Client: My target is a secreted protein/lipoprotein from Streptomyces.

Target sequence: MSADEAQARKAVIAAYQSMADEQAKAYAKSSLAGSDITKYATGKALRDVKDAVFVNMQNGIVVKGEPKVIAAEDDVTLDTTSKPQRASLQVCFDTNTWKPVDKKTGKSVAPPNQVKRYTITANLQQQRSRWLVTDEKADKEKTC

Starting binder sequence: MSDFAEFARRIIKKHKGSSPEEIARAFAKKLKEILPPPPGREYMVKIAKKFIAALGKEKNKEFSREEKRKLVRIILRAYYDEEDQ

Folding the sequences together gives this model.
């Protein structure tokens, strides 16, 4: 693996981590006000975050904490032949520290018996020297 | 108009010509895609009721109590992958 390739893989992981951080901030208040999410997400990935935030806002739900994102450089696949360049990333997404609560009472609203740690496959594109997540798909049957 | 109403309308318009039951199933599938972490059943009922109200408004239809109850049940079954009886 070349130094340039290793650096690209790290940048892809960092972009996904940054998107997850902005998602957690937005979910904590059920609002996109002041969010930097558009720096790290576009397309379906961005639309899905917006929709989820609006559903939670309308129902008085906020989400405390943040998910843990676990990925290695070997989990990145680069496609340098496409223009713009593309990547895919397989992460282990751990929601054990990411808990939905009723905004007014602080009581947990999480369902019982849910899978909390699972594989997500994310797709990214490089736009103006930044990697953006375009879409992602969870596979809750692939626990990690 | 609220962003939830816009979200709901997008689903309803994508499924014009579909029955209220089919539209309710489509709503549940979309929610499964976007709500990690998912809320518990009590809050899913609240979300379902808001969608049904938006559906009634968009279709200019007042659903009966029994129709609303049936649609809530359909949304919950589709969201939680429960088998039809």
């Amino acid at each position: 693996m070349s130094a340039d390739e290793a650096q690209a893989r790290k940048a892809v992981i960092a972009a996904y981590q940054s998107m997850a951080d902005e998602q957690a901030k937005a979910y904590a208040k059920s609002s996109l006000a002041g969010s930097d999410i558009t720096k790290y997400a576009t397309g379906k990935a961005l639309r899905d975050v917006k929709d989820a935030v609006f559903v939670n806002m309308q129902n008085g739900i906020v989400v405390k904490g943040e998910p843990k994102v676990i990925a290695a450089e070997d989990d990145v696949t680069l496609d340098t032949t496409s223009k713009p360049q593309r990547a895919s990333l397989q992460v282990c997404f751990d929601t054990n520290t990411w808990k939905p609560v009723d905004k007014k009472t602080g009581k947990s609203v999480a369902p019982p018996n849910q899978v909390k740690r699972y594989t997500i496959t994310a797709n990214l594109q490089q736009q103006r020297s930044r990697w953006l997540v375009t879409d992602e798909k969870a596979d809750k049957e692939k626990t990690c | 108009m609220s962003d939830f109403a816009e979200f709901a309308r997008r689903i309803i318009k994508k499924h014009k010509g579909s029955s209220p039951e089919e539209i309710a199933r489509a709503f549940a599938k979309k929610l499964k895609e976007i709500l990690p972490p998912p809320p518990g059943r009590e809050y899913m009922v609240k979300i379902a009721k808001k969608f049904i109200a938006a559906l009634g408004k968009e279709k200019n239809k007042e659903f009966s109590r029994e129709e609303k109850r049936k649609l809530v049940r359909i949304i919950l079954r589709a969201y939680y992958d429960e088998e039809d009886q």

Consultant: Every structure and effect I describe comes from a computational prediction, and none is measured.

Client: Is binding impaired by I34V?

Consultant: No, it's predicted to be preserved. Ile34, in the binder's second helix, lies against the target's Asp48, Asp51 and Ala52. Valine, one carbon shorter, only grazes Asp48 and Ala52. A smaller branched hydrophobic side chain seems adequate but gains nothing, so the starting design remains the parent sequence.

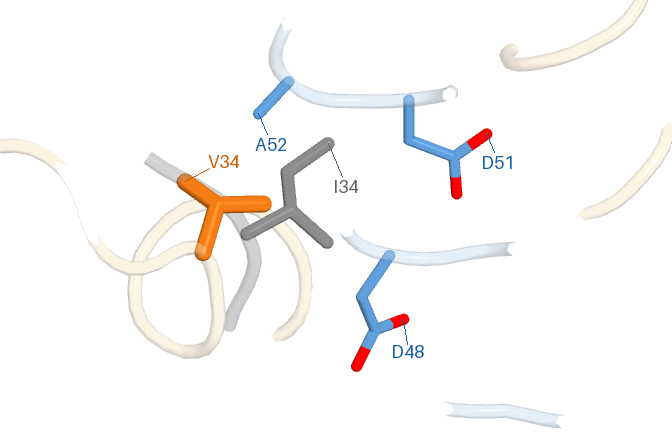
I34V beside the target's Asp48, Asp51 and Ala52, with the old side chain in gray, the new one in orange and target residues in blue. Each close-up shows one of several predicted models, with close polar atoms joined by dashes; the discussion ignores those that don't recur across predictions.

Client: Following S2N, how does the binder compare with the parent sequence?

Consultant: It's predicted to bind comparably. Ser2, near the binder's N-terminus, just brushes the target's Gln58, and asparagine finds no lasting partner. There is probably little to lose here, and Ser2 stays.

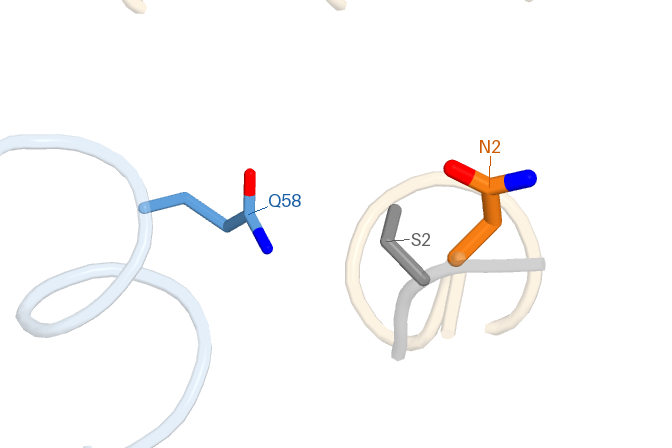
S2N with the target's Gln58.

Client: I'd welcome your opinion on whether L35H pushes affinity up or down.

Consultant: Down, by the prediction. Leu35, in the loop after the binder's second helix, rests on the target's Ala52 and Val55. The histidine design has no reliable placement on the target, so I can't describe its contacts. A polar ring presumably suits that hydrophobic patch poorly, and leucine is kept.

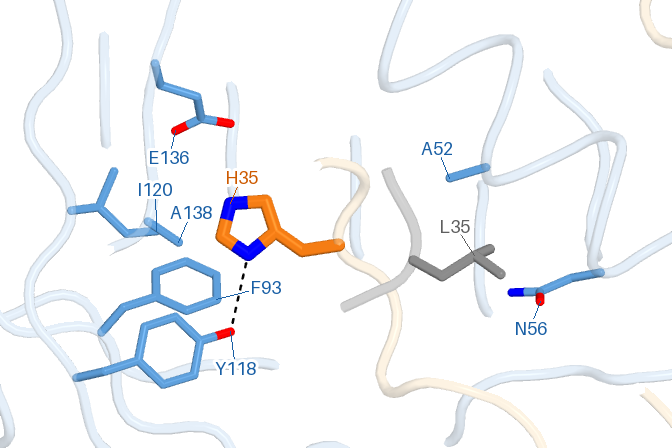
L35H among target residues including Ala52, Asn56, Phe93 and Tyr118.

Client: Is G40L harmful or helpful?

Consultant: Neither, the prediction suggests. Gly40, in the same binder loop, forms a backbone-to-backbone hydrogen bond with the target's Val109. Leucine keeps that bond and adds side-chain packing on Val109. Elsewhere, the binder's Tyr43 gains contact with the target's Asn59, while the binder's Lys50 loses its hydrogen bond to the target's Gln58 backbone. These changes may cancel out, and the mutation isn't adopted.

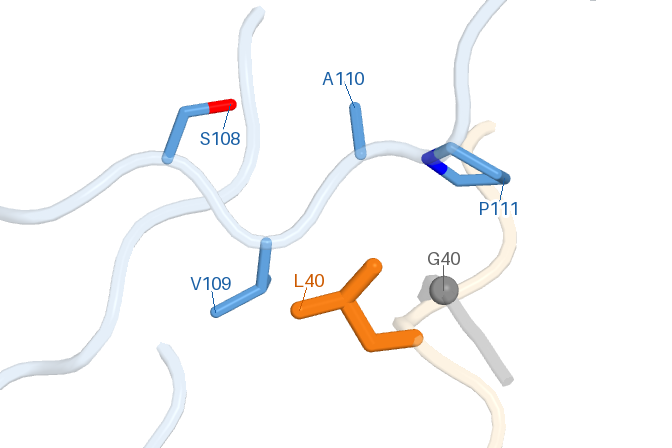
G40L beside the target's Ser108, Val109, Ala110 and Pro111.

Client: Would I34E hurt how this binder sticks to the target?

Consultant: Yes, it's predicted to hurt badly. The binding arrangement becomes uncertain, but the chemistry suggests a cause. Glutamate puts a negative charge where isoleucine sat against the target's Asp48 and Asp51, inviting repulsion while giving up hydrophobic contact with Ala52. The parent sequence is unchanged.

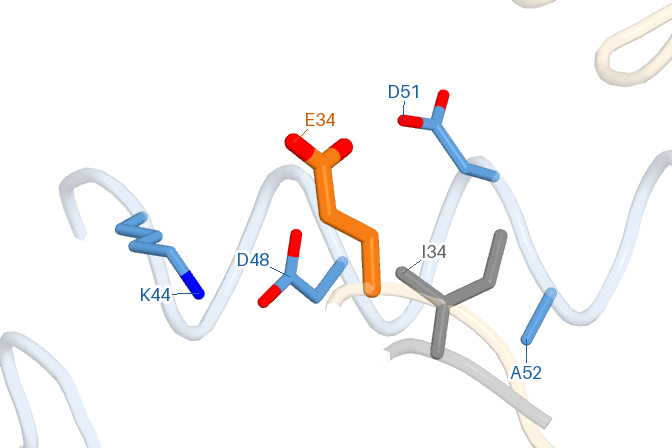
I34E laid onto the parent sequence's pose, with the target's Lys44, Asp48, Asp51 and Ala52.

Client: Is binding preserved in the I34T design?

Consultant: No, predicted binding is reduced, again without a trustworthy pose. Threonine is about the size of the tolerated valine, with a hydroxyl replacing a methyl. That comparison suggests the spot beside the target's Ala52 needs a nonpolar side chain, despite the aspartates around it. Ile34 stays.

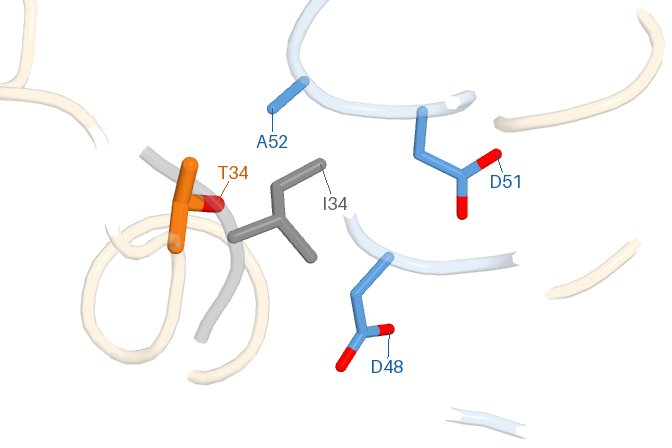
I34T with the target's Asp48, Asp51 and Ala52.

Client: Is binding impaired by P38A?

Consultant: Not at all; it's predicted to be enhanced. Pro38, in the binder's loop, sits against the target's Pro111 and Gln114. Alanine keeps the Pro111 contact, and its backbone hydrogen-bonds to Gln114, although the binder's Tyr43 loses some packing on the target's Asp102. Removing the proline ring frees a backbone NH and loosens the chain, either of which could allow the new bond. This design becomes the parent sequence.

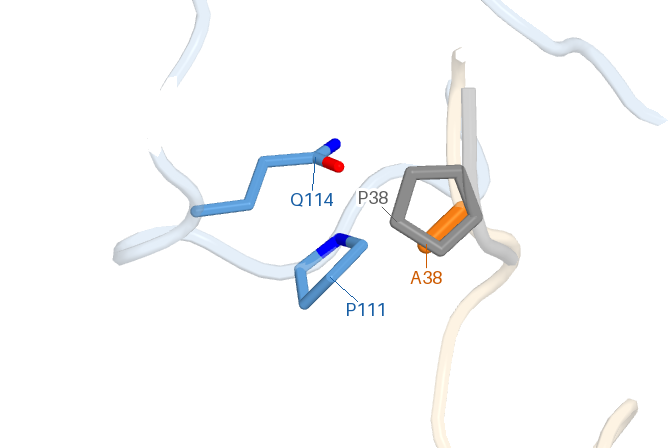
P38A beside the target's Pro111 and Gln114.

Client: Following Y43F, how does the binder compare with that parent sequence?

Consultant: It's expected to bind worse. Tyr43, in the binder's third helix, lies on the target's Ile61 and Val109 and hydrogen-bonds to Asp102. Phenylalanine contacts Ile61 and Asn59 but loses both Val109 and the bond. A new hydrogen bond from the binder's Lys50 to the target's Asn59 doesn't make up for it. The hydroxyl probably anchors the ring, so tyrosine is retained.

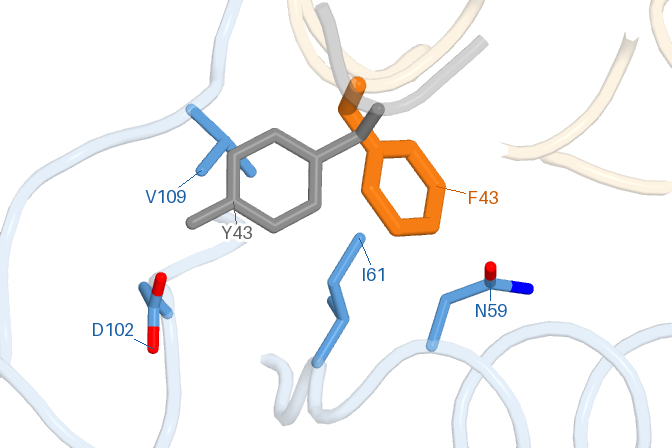
Y43F with the target's Asn59, Ile61, Asp102 and Val109.

Client: Does F7Y push affinity up or down, in your opinion?

Consultant: Neither direction, as modelled. At this position in the binder's first helix, both rings lie against the target's Asp51 and Val55, though the binder's nearby Phe4 loses touch with Val55. The ring seems to do the work, with the added hydroxyl finding no bond to the target. Phe7 stays.

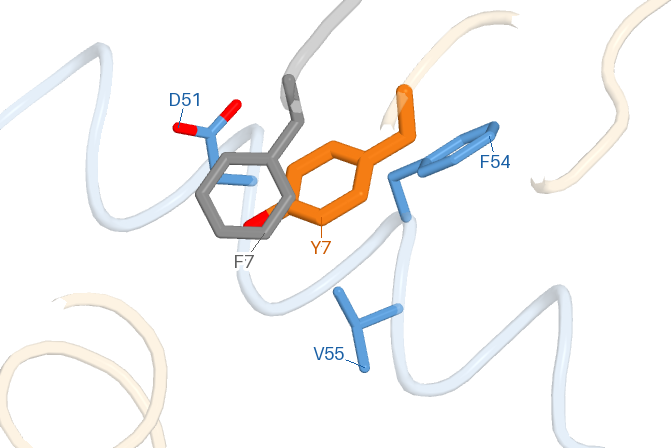
F7Y beside the target's Asp51, Phe54 and Val55.

Client: Is D3G harmful or helpful?

Consultant: Very helpful, according to the prediction. Position 3, at the start of the binder's first helix, only skims the target's Phe54 with either residue, so the local contact doesn't explain the gain. Elsewhere, the binder's Arg10 now rests against the target's Arg47. The binder's Tyr43 gains a backbone hydrogen bond to the target's Asn59 and regains packing on Asp102, while the binder's Lys50 loses its bond to the target's Gln58.

Shedding a negative charge near an acidic target helix may help, or glycine may let the binder settle differently. D3G joins P38A in the parent sequence.

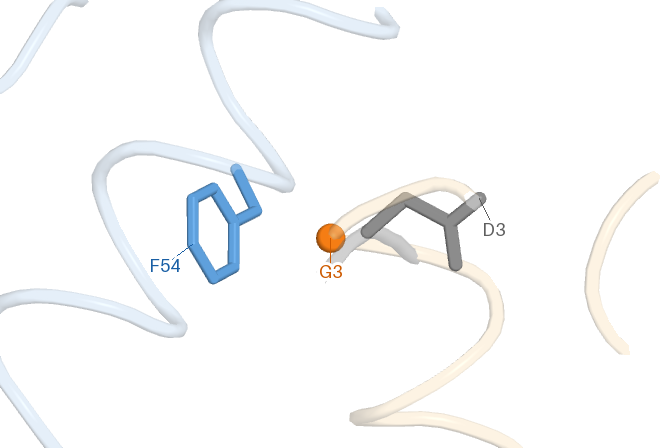
D3G with the target's Phe54.

Client: Would R10D hurt how the binder sticks?

Consultant: Yes, it's predicted to hurt a great deal. Arg10, in the binder's first helix, forms a salt bridge with the target's Asp51 and lies against Arg47 despite their like charges. Aspartate holds on to neither. The binder's Lys30 pairs with Asp51 instead, but its Phe4 shifts from the target's Val55 to Phe54, and its Tyr43 loses the backbone bond to the target's Asn59. Losing arginine's bridge probably unsettles the wider interface, so Arg10 is kept.

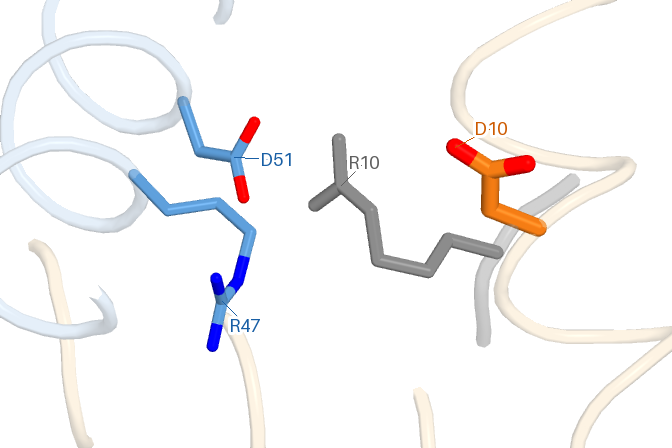
R10D beside the target's Arg47 and Asp51.

Client: Is binding preserved in the K46Q design?

Consultant: No, it's predicted to be sharply reduced. Lysine and glutamine alike make only glancing contact with the target's Asn59 from the binder's third helix. The target's Gln58 loses packing from the binder's Ile47 and gains a backbone hydrogen bond from the binder's Lys50. Those shifts hardly explain so large a drop, though the lost positive charge might matter. The mutation is set aside.

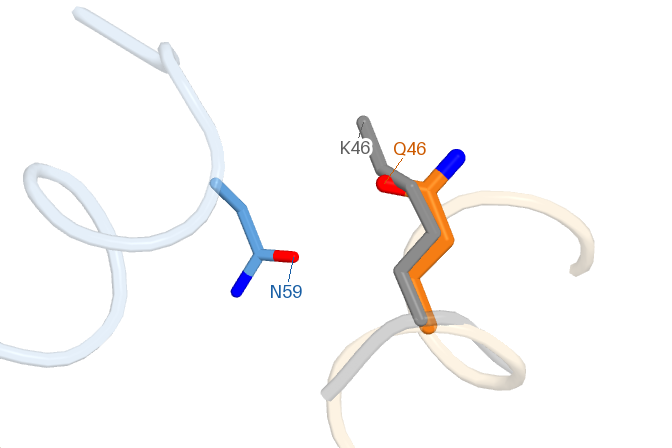
K46Q with the target's Asn59.

Client: Is binding impaired by I11V?

Consultant: Yes, the prediction has it impaired. Neither residue makes lasting contact with the target from this position in the binder's first helix. Again, the target's Gln58 trades packing from the binder's Ile47 for a bond from the binder's Lys50. The effect looks indirect, perhaps through looser packing between the binder's own helices. Ile11 stays.

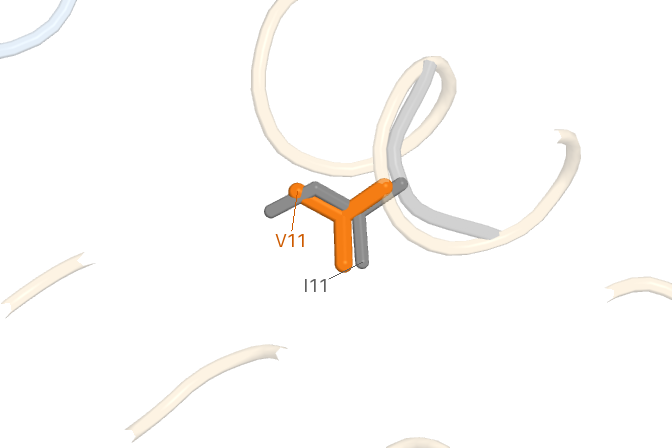
I11V, with no target residue close enough to be drawn.

Client: Following R10K, how does the binder compare with the parent sequence?

Consultant: It's predicted to bind far worse. Lysine keeps the positive charge but loses arginine's contacts with the target's Asp51 and Arg47. The binder's Lys30 again takes over Asp51, while its Phe4 and Ile47 both come off the target's Val55. Taken with R10D, this suggests charge alone isn't enough. Arginine's reach and flat guanidinium group, able to pair with a carboxylate and stack on another arginine, seem to matter, and it stays.

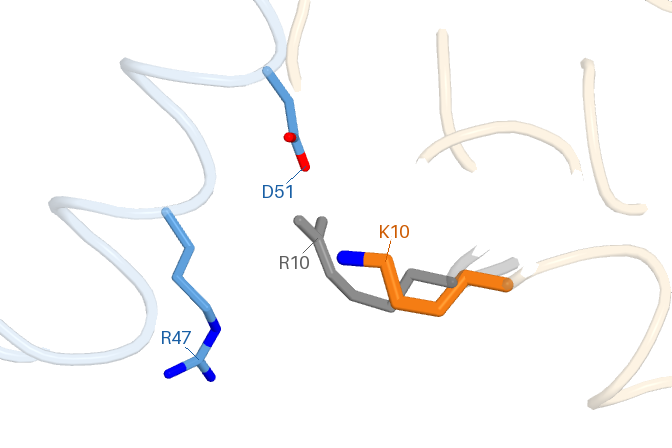
R10K beside the target's Arg47 and Asp51.

Client: What's your view on whether P36N pushes affinity up or down?

Consultant: Up, the prediction says. Pro36, in the binder's loop, only brushes the target's Tyr27, Trp98 and Tyr118. Asparagine settles against Tyr118 and hydrogen-bonds to it. Its amide offers polar groups that proline's ring lacks, which plausibly turns a loose contact into a specific one. The parent sequence now carries D3G, P36N and P38A.

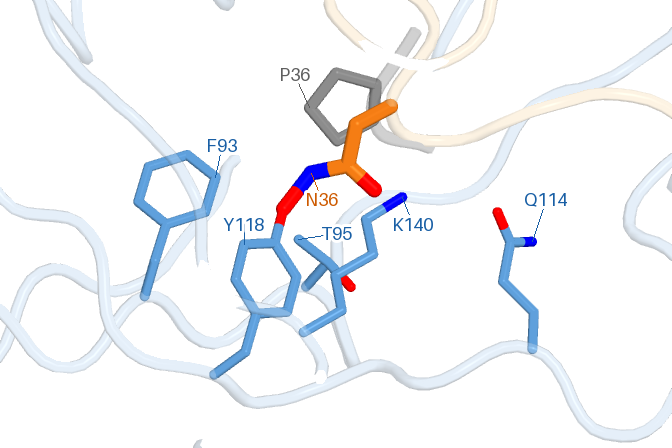
P36N among the target's Phe93, Thr95, Gln114, Tyr118 and Lys140.

Client: Is G40L harmful or helpful in this parent sequence?

Consultant: Harmful, as modelled here. Leucine keeps glycine's backbone bond to the target's Val109 and adds packing on Val109, Ala110 and Pro111, so the contacts don't account for the loss. The same mutation was neutral in the starting design. Perhaps the loop, with two prolines replaced, now takes a shape that suits glycine better, but that's a guess. Gly40 is retained.

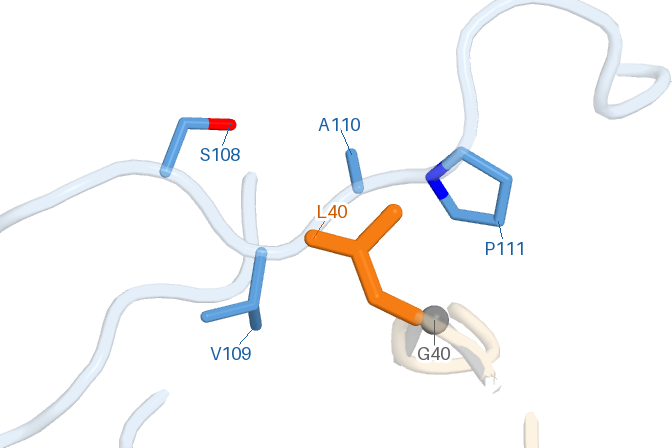
G40L in the updated parent sequence, with the target's Ser108, Val109, Ala110 and Pro111.

Client: Would I34H hurt how the binder sticks?

Consultant: Yes, it's predicted to hurt severely, and no dependable pose emerges. Histidine's bulkier polar ring probably can't reproduce isoleucine's fit against the target's Asp48, Asp51 and Ala52. That agrees with the valine, threonine and glutamate designs, among which only the nonpolar replacement is tolerated. Ile34 remains.

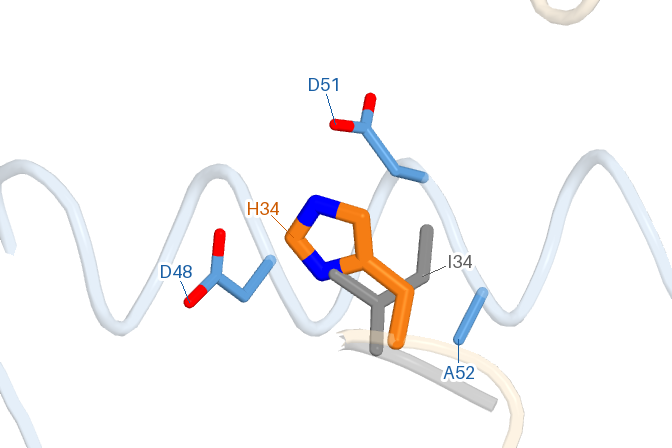
I34H beside the target's Asp48, Asp51 and Ala52.

Client: Is binding preserved in the L35M design?

Consultant: Yes, it's predicted to be essentially preserved. In the current parent sequence, Leu35 rests on the target's Val55. Methionine reaches Ala52 as well, while the binder's Lys46 loses a hydrogen bond it now makes to the target's Asn59 backbone. A flexible hydrophobic chain seems to suit this patch as histidine did not, but with no gain, leucine stays.

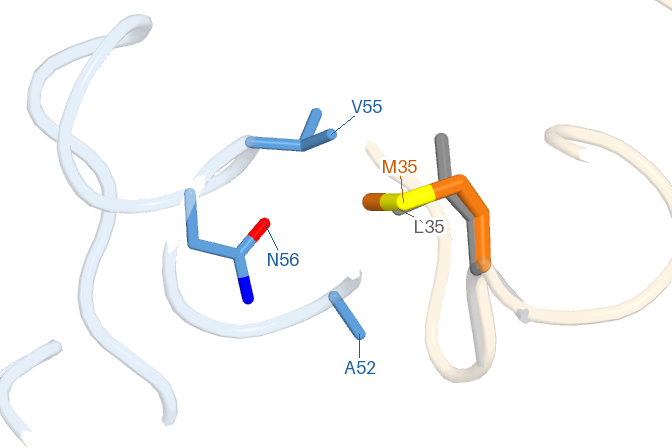
L35M with the target's Ala52, Val55 and Asn56.

Client: Which design is best overall?

Consultant: The one carrying D3G, P36N and P38A. It's predicted to bind far better than the starting design, with a confidently modelled interface.

Final binder sequence: MSGFAEFARRIIKKHKGSSPEEIARAFAKKLKEILNPAPGREYMVKIAKKFIAALGKEKNKEFSREEKRKLVRIILRAYYDEEDQ

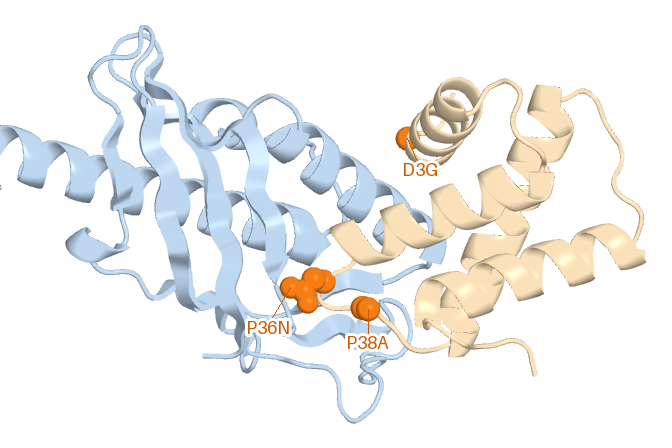
The final complex, with the target in pale blue, the binder in pale orange and the side chains that differ from the start as orange spheres.

Client: What does this target want from a binder?

Consultant: The predictions favor hydrophobic cover for the target helix bearing Ala52 and Val55, supplied by the binder's Phe4, Phe7, Leu31, Ile34, Leu35 and Ile47. Position 34 does best with isoleucine or valine, position 35 with leucine or methionine, and position 7 accepts phenylalanine or tyrosine. Around that patch, the binder's Arg10, Lys30 and Glu33 form salt bridges with the target's Asp51, Asp48 and Lys44, respectively, though only Arg10 is probed by mutation.

In the binder's loop, the predictions favor Asn36 bonding to the target's Tyr118, and Ala38 with its backbone bonded to the target's Gln114. Between them, Pro37 lies on the target's Val63, Trp98 and Pro100. The binder's Gly40 pairs with the target's Val109 backbone, and the binder's Tyr43 offers a ring to the target's Ile61 and a hydroxyl to Asp102. Gly3, Ile11 and Lys46 are also favored in the binder, for less certain reasons.

They disfavor polar or charged residues at binder position 34, histidine at 35, lysine or aspartate at 10, removal of the Tyr43 hydroxyl, and leucine at 40 in the final design, where extra contact comes with weaker predicted binding.